# Reading a Binder Interface on an Acyl-CoA Thioesterase, One Mutant at a Time

The target is an acyl-CoA thioesterase from the Bacteroidota/Chlorobiota group, possibly one domain of the full protein. Enzymes of this family cut the thioester bond that joins an acyl chain to coenzyme A. Every structure and every outcome below is a computer prediction, not a laboratory measurement.

Target sequence: MSKQLIDRKEITIRFSEVDSMAIVWHGNYVKYLEEGRESFGNRFGISYLDIYANKMMAPVVNMDISFKRQVKYGETIIVETKYIDQKAAKLVFNYRIYRKENNELVATATTTQVFIDLNYEMLLYPPEFALEWKRKMGLLEA

The binder is a 68-residue miniprotein that meets the target mainly through two helices.

Starting binder sequence: GYRPTISERQQLVAVQDGAYREAEEQAAREDTDDSEKEKKRRITRRAHKKIKKRAKKLRKRFEEEAAQ

The site on the target mixes greasy and charged features. Strand residues V61 and N62 lie at one part of it. Loops supply the rest: K87, A88, A89 and K90 in one stretch, V114 and I116 in another, then Y120 through P126, and E141 near the end of the chain. Much of this surface is hydrophobic, notably V61, V114, M122 and L124, while K87 and K90 add positive charge and E121 and E141 negative charge.

In the starting model, helix 1 of the binder does most of the work, with helix 2 reaching L124, Y125 and E141. Each mutant below is compared with the parent sequence, meaning the best design so far.

## 1. V13→D

If V13→D is introduced, the predicted verdict for binding is impairment, and the parent sequence stays as it was. V13 sits on helix 1 of the binder, where its small, greasy side chain rests against the target's K90, V114 and M122. With D13, the model no longer settles on a placement that can be trusted, so new contacts can't be read. A likely reason is that a negative charge is poorly suited to a spot lined by V114 and M122, even with K90 close by.

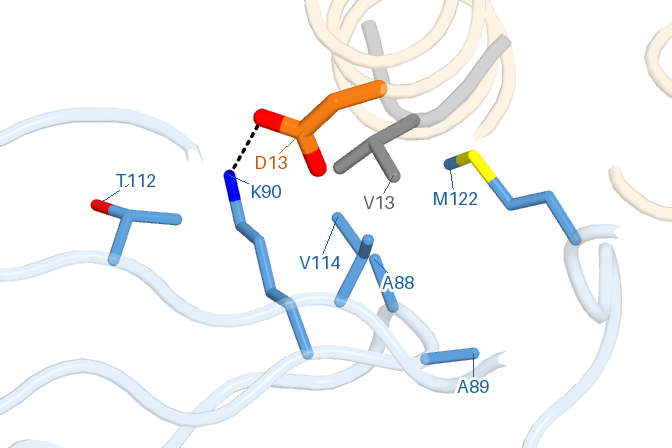
V13→D on binder helix 1, with the old side chain in gray, the new one in orange and target residues, including K90, V114 and M122, in blue. The close-ups each come from a single predicted structure, whose polar contacts are dashed; a bond that most other predictions lack is treated as absent in the text.

## 2. Y20→M

Basically, Y20→M pushes predicted binding sharply downward, so the mutation is not kept. In the parent sequence, Y20 on helix 1 lies against the target's K87. Methionine is also sizeable and fairly greasy, yet the modelled interface loses its definition around M20. What methionine lacks is tyrosine's aromatic ring and its hydroxyl, and the loss of one or both probably matters here.

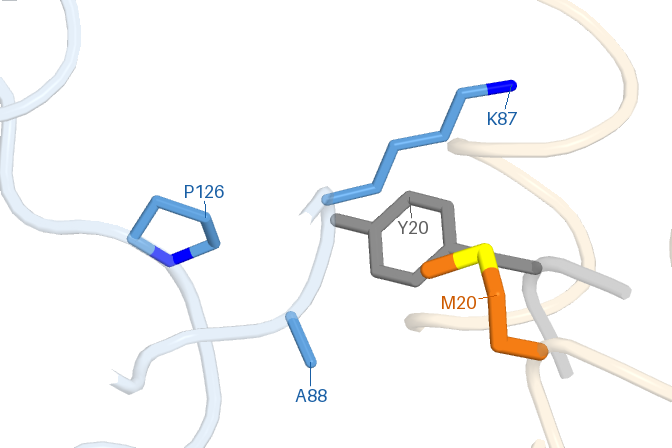
Y20→M on binder helix 1, shown with target residues K87, A88 and P126.

## 3. E24→A

A charge-removing mutation on helix 1, E24→A in the binder, leaves predicted binding to the target about as it is. The parent sequence is retained. E24 touches the target's K87 and forms a salt bridge with it; A24 has no lasting contact with the target. Elsewhere, the binder's R9 trades V114 for V61, Y20 picks up A88, and K40 loses its salt bridge with E141. The inference is that the E24–K87 pair, though sensible as chemistry, adds little on balance, perhaps because a salt bridge at an exposed edge competes with water.

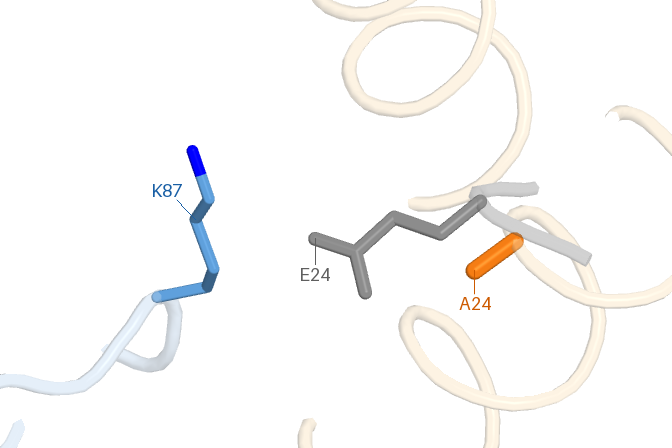
E24→A on binder helix 1, facing target residue K87.

## 4. K40→F

K40→F yields a binder that, compared to the parent sequence, is expected to grip the target about as firmly, and it is not carried forward. K40 is on helix 2, where it pairs with the target's E141 in a salt bridge. F40 gives up that pairing and rests on the neighboring L140 instead. One kind of contact replaces another: charge with charge becomes greasy with greasy, which may be why the two roughly cancel. The binder's R9 and Y20 also shift, to V61 and A88, as they do in the E24→A mutant.

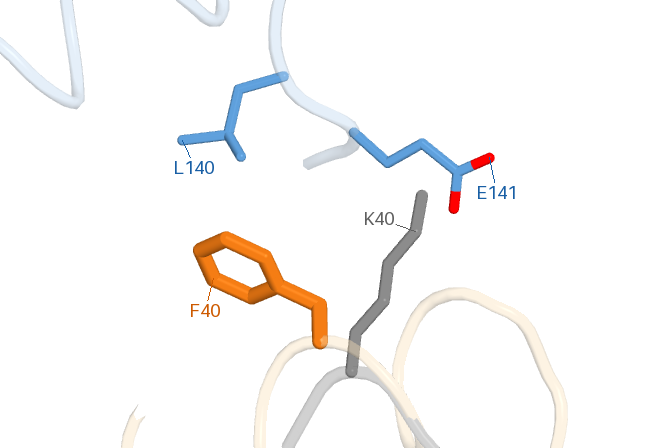
K40→F on binder helix 2, with target residues L140 and E141.

## 5. D17→G

The D17→G mutant is predicted to bind the target far worse, and the parent sequence stands. D17, on helix 1, makes a salt bridge with the target's K90. Glycine has no side chain, so it cannot make that pairing, and the model offers no dependable pose for this region. Glycine also tends to loosen helices, so the lost charge and a less stable helix could both contribute; this mutant alone can't separate them.

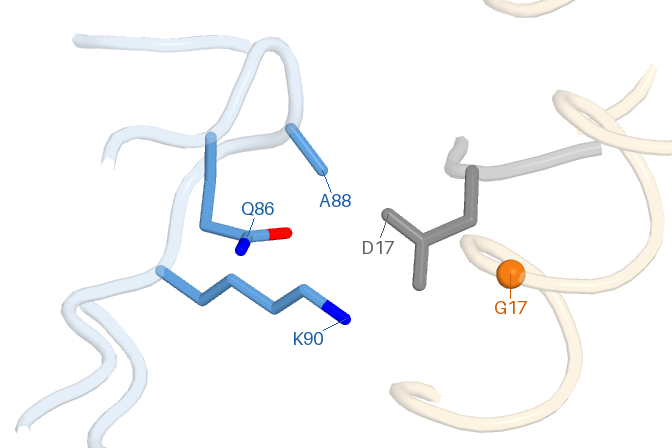
D17→G on binder helix 1, with target residues Q86, A88 and K90.

## 6. Y20→H

The entry for Y20→H lists its predicted effect on binding as strongly unfavorable, and the mutation is dropped. This is the same helix 1 position as in the Y20→M mutant, again starting from a tyrosine against the target's K87. Histidine keeps an aromatic ring, but a smaller and more polar one without the hydroxyl. Again the model gives no reliable placement. Taken with methionine's result, this suggests that the whole tyrosine side chain, ring and hydroxyl together, suits the spot.

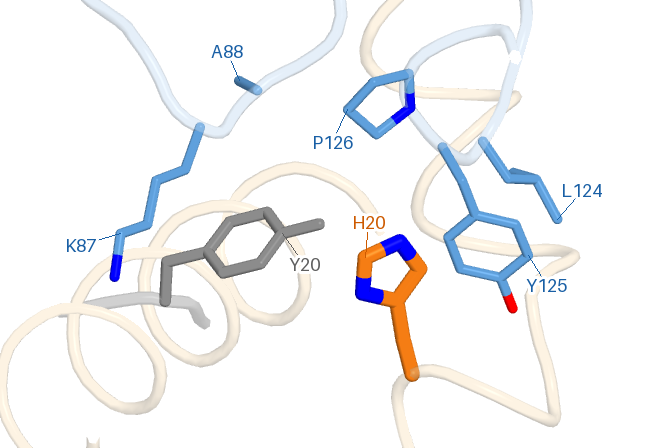
Y20→H laid onto the parent's pose, with target residues K87, A88, L124, Y125 and P126.

## 7. Q16→M

If Q16→M is introduced, the predicted verdict for binding is improvement, and M16 becomes part of the parent sequence. Q16 lies mid-helix 1, where its side chain hydrogen-bonds to the target's backbone at A89, L123 and L124 and also touches A88 and L124. M16 gives up all those hydrogen bonds and keeps its contact with L124. Around it, Y20 now hydrogen-bonds to the backbone of K87 and reaches A88, R9 moves from V114 to V61, and V13 loses K90 and V114. A plausible reading is that a flexible, greasy side chain suits L124 well enough to outweigh the lost polar contacts.

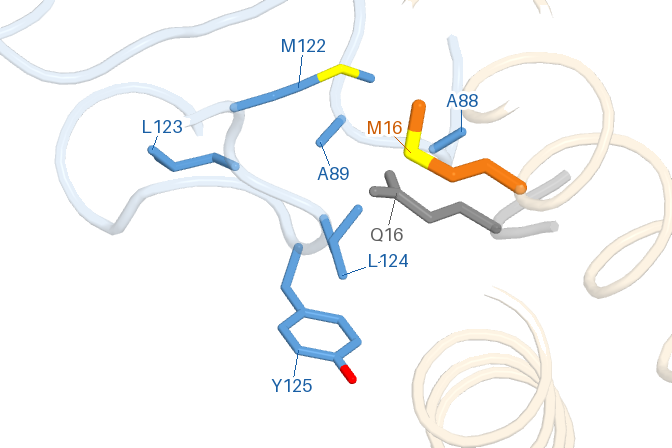
Q16→M on binder helix 1, with target residues including A88, A89, L123 and L124.

## 8. R9→H with K52→P

Basically, the pair R9→H and K52→P pushes predicted binding steeply downward, and neither mutation is kept. In the parent sequence, R9 on helix 1 lies along the target's V61, I116 and M122, while K52 on helix 2 has only a faint contact with Y125. Neither new residue has a trustworthy pose. Proline commonly disrupts a helix when placed within one, so K52→P could do much of the damage by itself. Because the two mutations arrive together, the result says little about histidine at position 9.

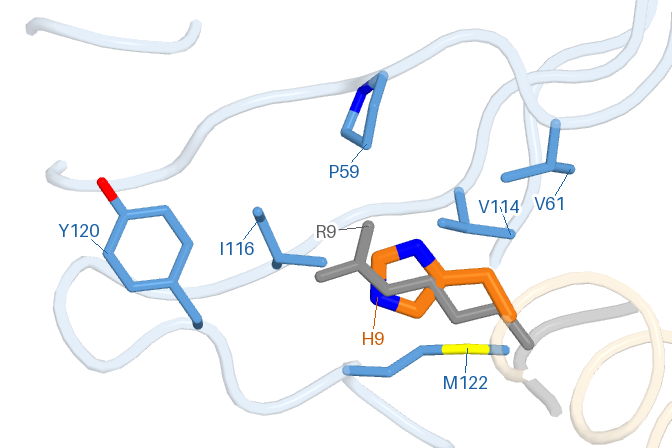
R9→H on binder helix 1, with target residues including V61, I116, Y120 and M122.

## 9. P4→L with Q10→N

A double mutation near the start of the chain, P4→L with Q10→N in the binder, strengthens predicted binding to the target. Both changes enter the parent sequence. Position 4 is in the loop before helix 1 and touches the target's M122 as either proline or leucine. Position 10, on helix 1, touches V61 and hydrogen-bonds to its backbone as either glutamine or asparagine. The listed contacts are thus unchanged and don't explain the gain, nor can it be assigned to one mutation.

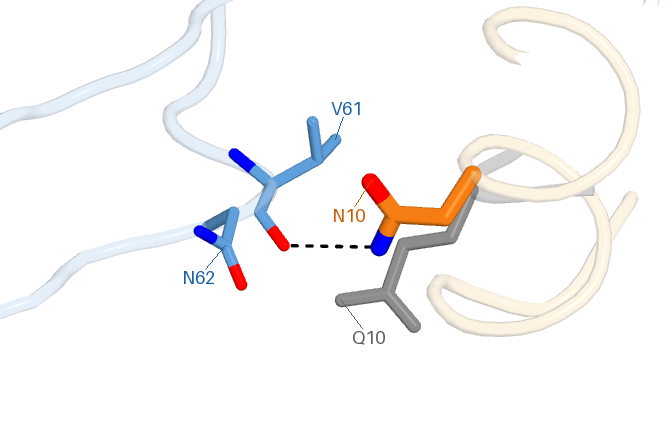
Q10→N on binder helix 1, with target residues V61 and N62.

## 10. R9→M

R9→M yields a binder that, compared to the parent sequence, is predicted to grip the target much more firmly, and M9 is carried forward. Both side chains rest on the target's V61 and M122, so the partners don't change, but the chemistry does. Arginine brings a positive charge to a greasy patch; methionine is long, flexible and uncharged, which probably suits those neighbors better. The E24 salt bridge with K87 disappears in this model.

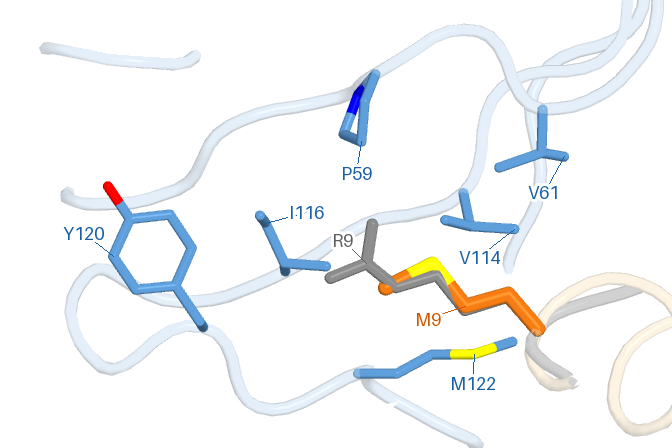
R9→M on binder helix 1, with target residues including V61, I116 and M122.

## 11. M16→R

The M16→R mutant is predicted to bind the target far worse, so M16 remains. In the parent sequence, M16 rests on the target's A89 and L124. Arginine is long enough to reach, but it carries a positive charge, and the model finds no dependable arrangement for it. The likely lesson is that length alone isn't enough: this position tolerates an uncharged side chain, as the earlier glutamine shows, better than a charged one.

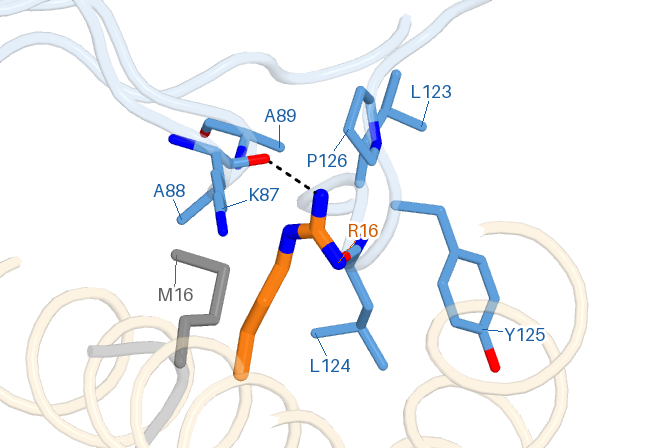
M16→R on binder helix 1, with target residues including K87, A89, L124 and Y125.

## 12. V13→W with R59→T

The entry for V13→W together with R59→T lists its predicted effect on binding as strongly unfavorable, and the parent sequence is unchanged. V13 now has only light contact with the target's K90, V114 and M122, while R59 on helix 2 forms a salt bridge with E121. Tryptophan is much bulkier than valine and may not fit; threonine is uncharged and can't replace the salt bridge. Neither new residue is placed reliably, and the two effects can't be separated.

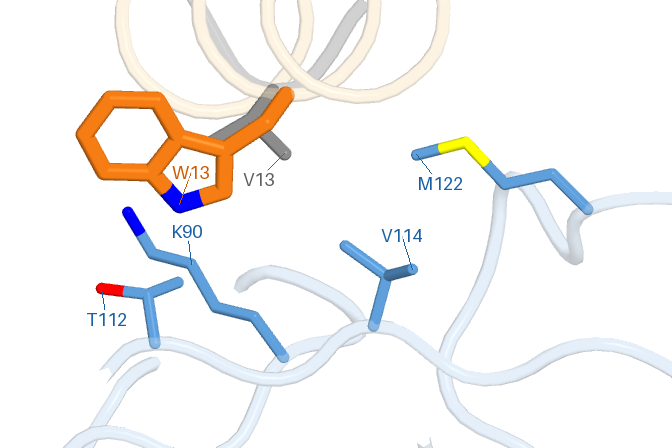
V13→W on binder helix 1, with target residues K90, T112, V114 and M122.

## 13. I6→V

If I6→V is introduced, the predicted verdict for binding is no real change, and I6 stays. This residue is at the start of helix 1 and rests on the target's V61, as does its replacement. Valine is only slightly smaller than isoleucine and just as greasy, which fits the flat result. The E24 salt bridge with K87 returns, without a visible benefit.

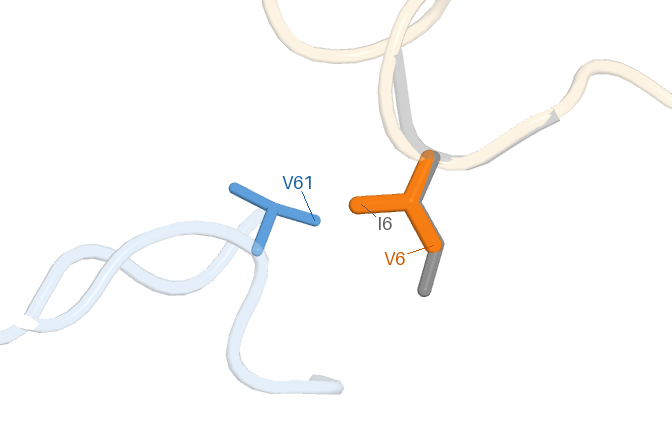
I6→V on binder helix 1, with target residue V61.

## 14. N10→Q with K52→R

Basically, N10→Q with K52→R pushes predicted binding downward, and both mutations are set aside. Q10 keeps N10's contact with the target's V61 and the hydrogen bond to its backbone. R52, like K52, only grazes Y125 and keeps the positive charge. The E24–K87 salt bridge is regained as well, so the contacts don't account for the drop. The longer glutamine may fit less neatly than asparagine, but the paired change leaves that open.

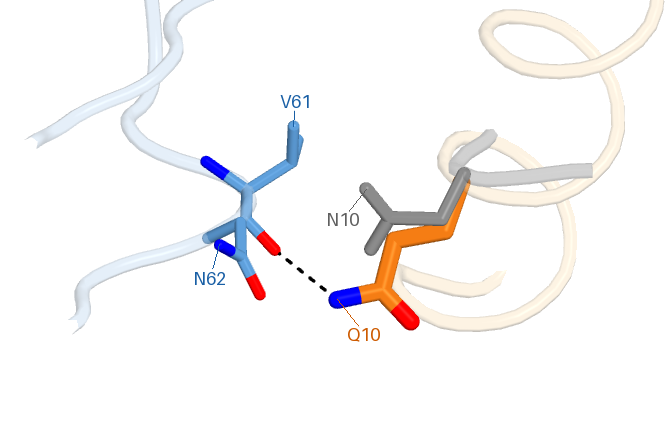
N10→Q on binder helix 1, with target residues V61 and N62.

## 15. D17→Y with K52→E

A pair of charge-altering mutations, D17→Y with K52→E in the binder, greatly weakens predicted binding to the target. The parent sequence is kept. D17 still forms its salt bridge with the target's K90, and K52 still makes only slight contact with Y125. Tyrosine is large and normally uncharged, so it cannot restore the pairing with K90. Neither replacement has a reliable pose, and K52→E may share the blame, but the result agrees with the D17→G mutant.

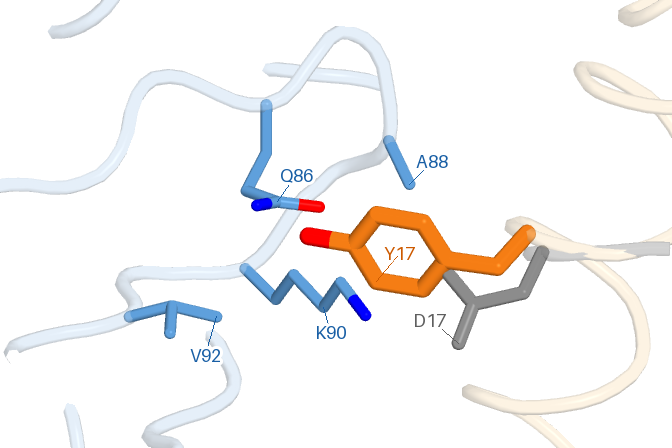
D17→Y laid onto the parent's pose, with target residues Q86, A88, K90 and V92.

## 16. N10→L

N10→L yields a binder that, compared to the parent sequence, is expected to grip the target less firmly, and N10 is retained. Leucine still touches the target's V61 but can't make the side-chain hydrogen bond to its backbone. The E24 salt bridge with K87 returns, and K52 gains a backbone hydrogen bond to Y125, yet neither offsets the decline. The lost hydrogen bond is the likeliest reason, since leucine is similar in size to asparagine.

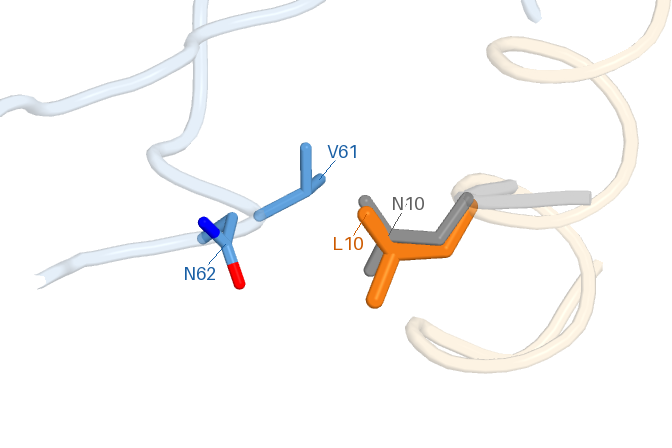
N10→L on binder helix 1, with target residues V61 and N62.

## The final design

The best design is the parent sequence that emerged from the R9→M mutant. It carries P4→L, R9→M, Q10→N and Q16→M, and is predicted to bind far better than the starting binder.

Final binder sequence: GYRLTISEMNQLVAVMDGAYREAEEQAAREDTDDSEKEKKRRITRRAHKKIKKRAKKLRKRFEEEAAQ

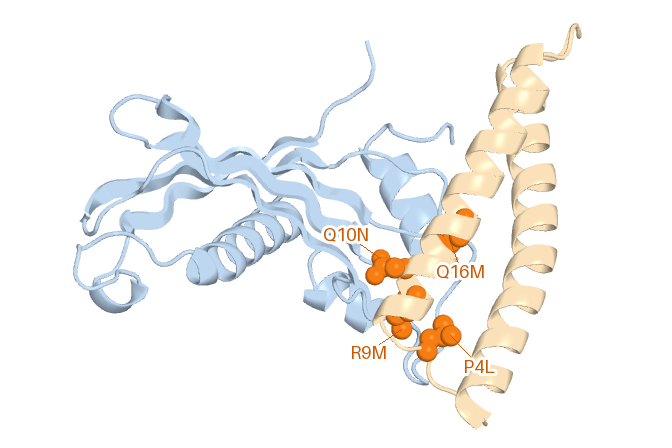
The whole final complex, with the target in pale blue, the binder in pale orange and the side chains that differ from the start as orange spheres.

## What this target wants from a binder

The predictions favor a helix 1 that is greasy where the target is greasy and polar only where a specific partner waits. Positions 9 and 16 are the clearest cases. Next to V61, M122 and L124, a long, uncharged methionine does better than the arginine or glutamine it replaces, and putting arginine at 16 is strongly disfavored. Position 6 needs a branched, greasy residue against V61, and isoleucine and valine serve about equally. Position 13 seems to want something small and greasy: aspartate is disfavored, and tryptophan fared badly, though alongside a second mutation.

Some polar positions matter too. Position 17 should keep its aspartate opposite K90, as both replacements failed, one of them in a pair. Position 20 should stay tyrosine near K87 and A88, since neither methionine nor histidine substitutes for it. Position 10 favors a side chain that can hydrogen-bond to the backbone of V61. Asparagine looks better than glutamine, but both comparisons included another mutation.

Other charged contacts seem less valuable. Removing E24's link to K87, or exchanging K40's link to E141 for a contact with L140, changes little. On helix 2, H48 and I51 meet L124 and Y125 in the final model, and R59 pairs with E121, but none of these was tested alone. Position 52 was changed only in pairs, so its preference is unknown, although a proline within a helix is a risk in general.

The broader lesson is to judge a contact by its surroundings. The predictions favor giving up several hydrogen bonds for one well-suited greasy side chain at position 16, yet they favor keeping a hydrogen bond at position 10.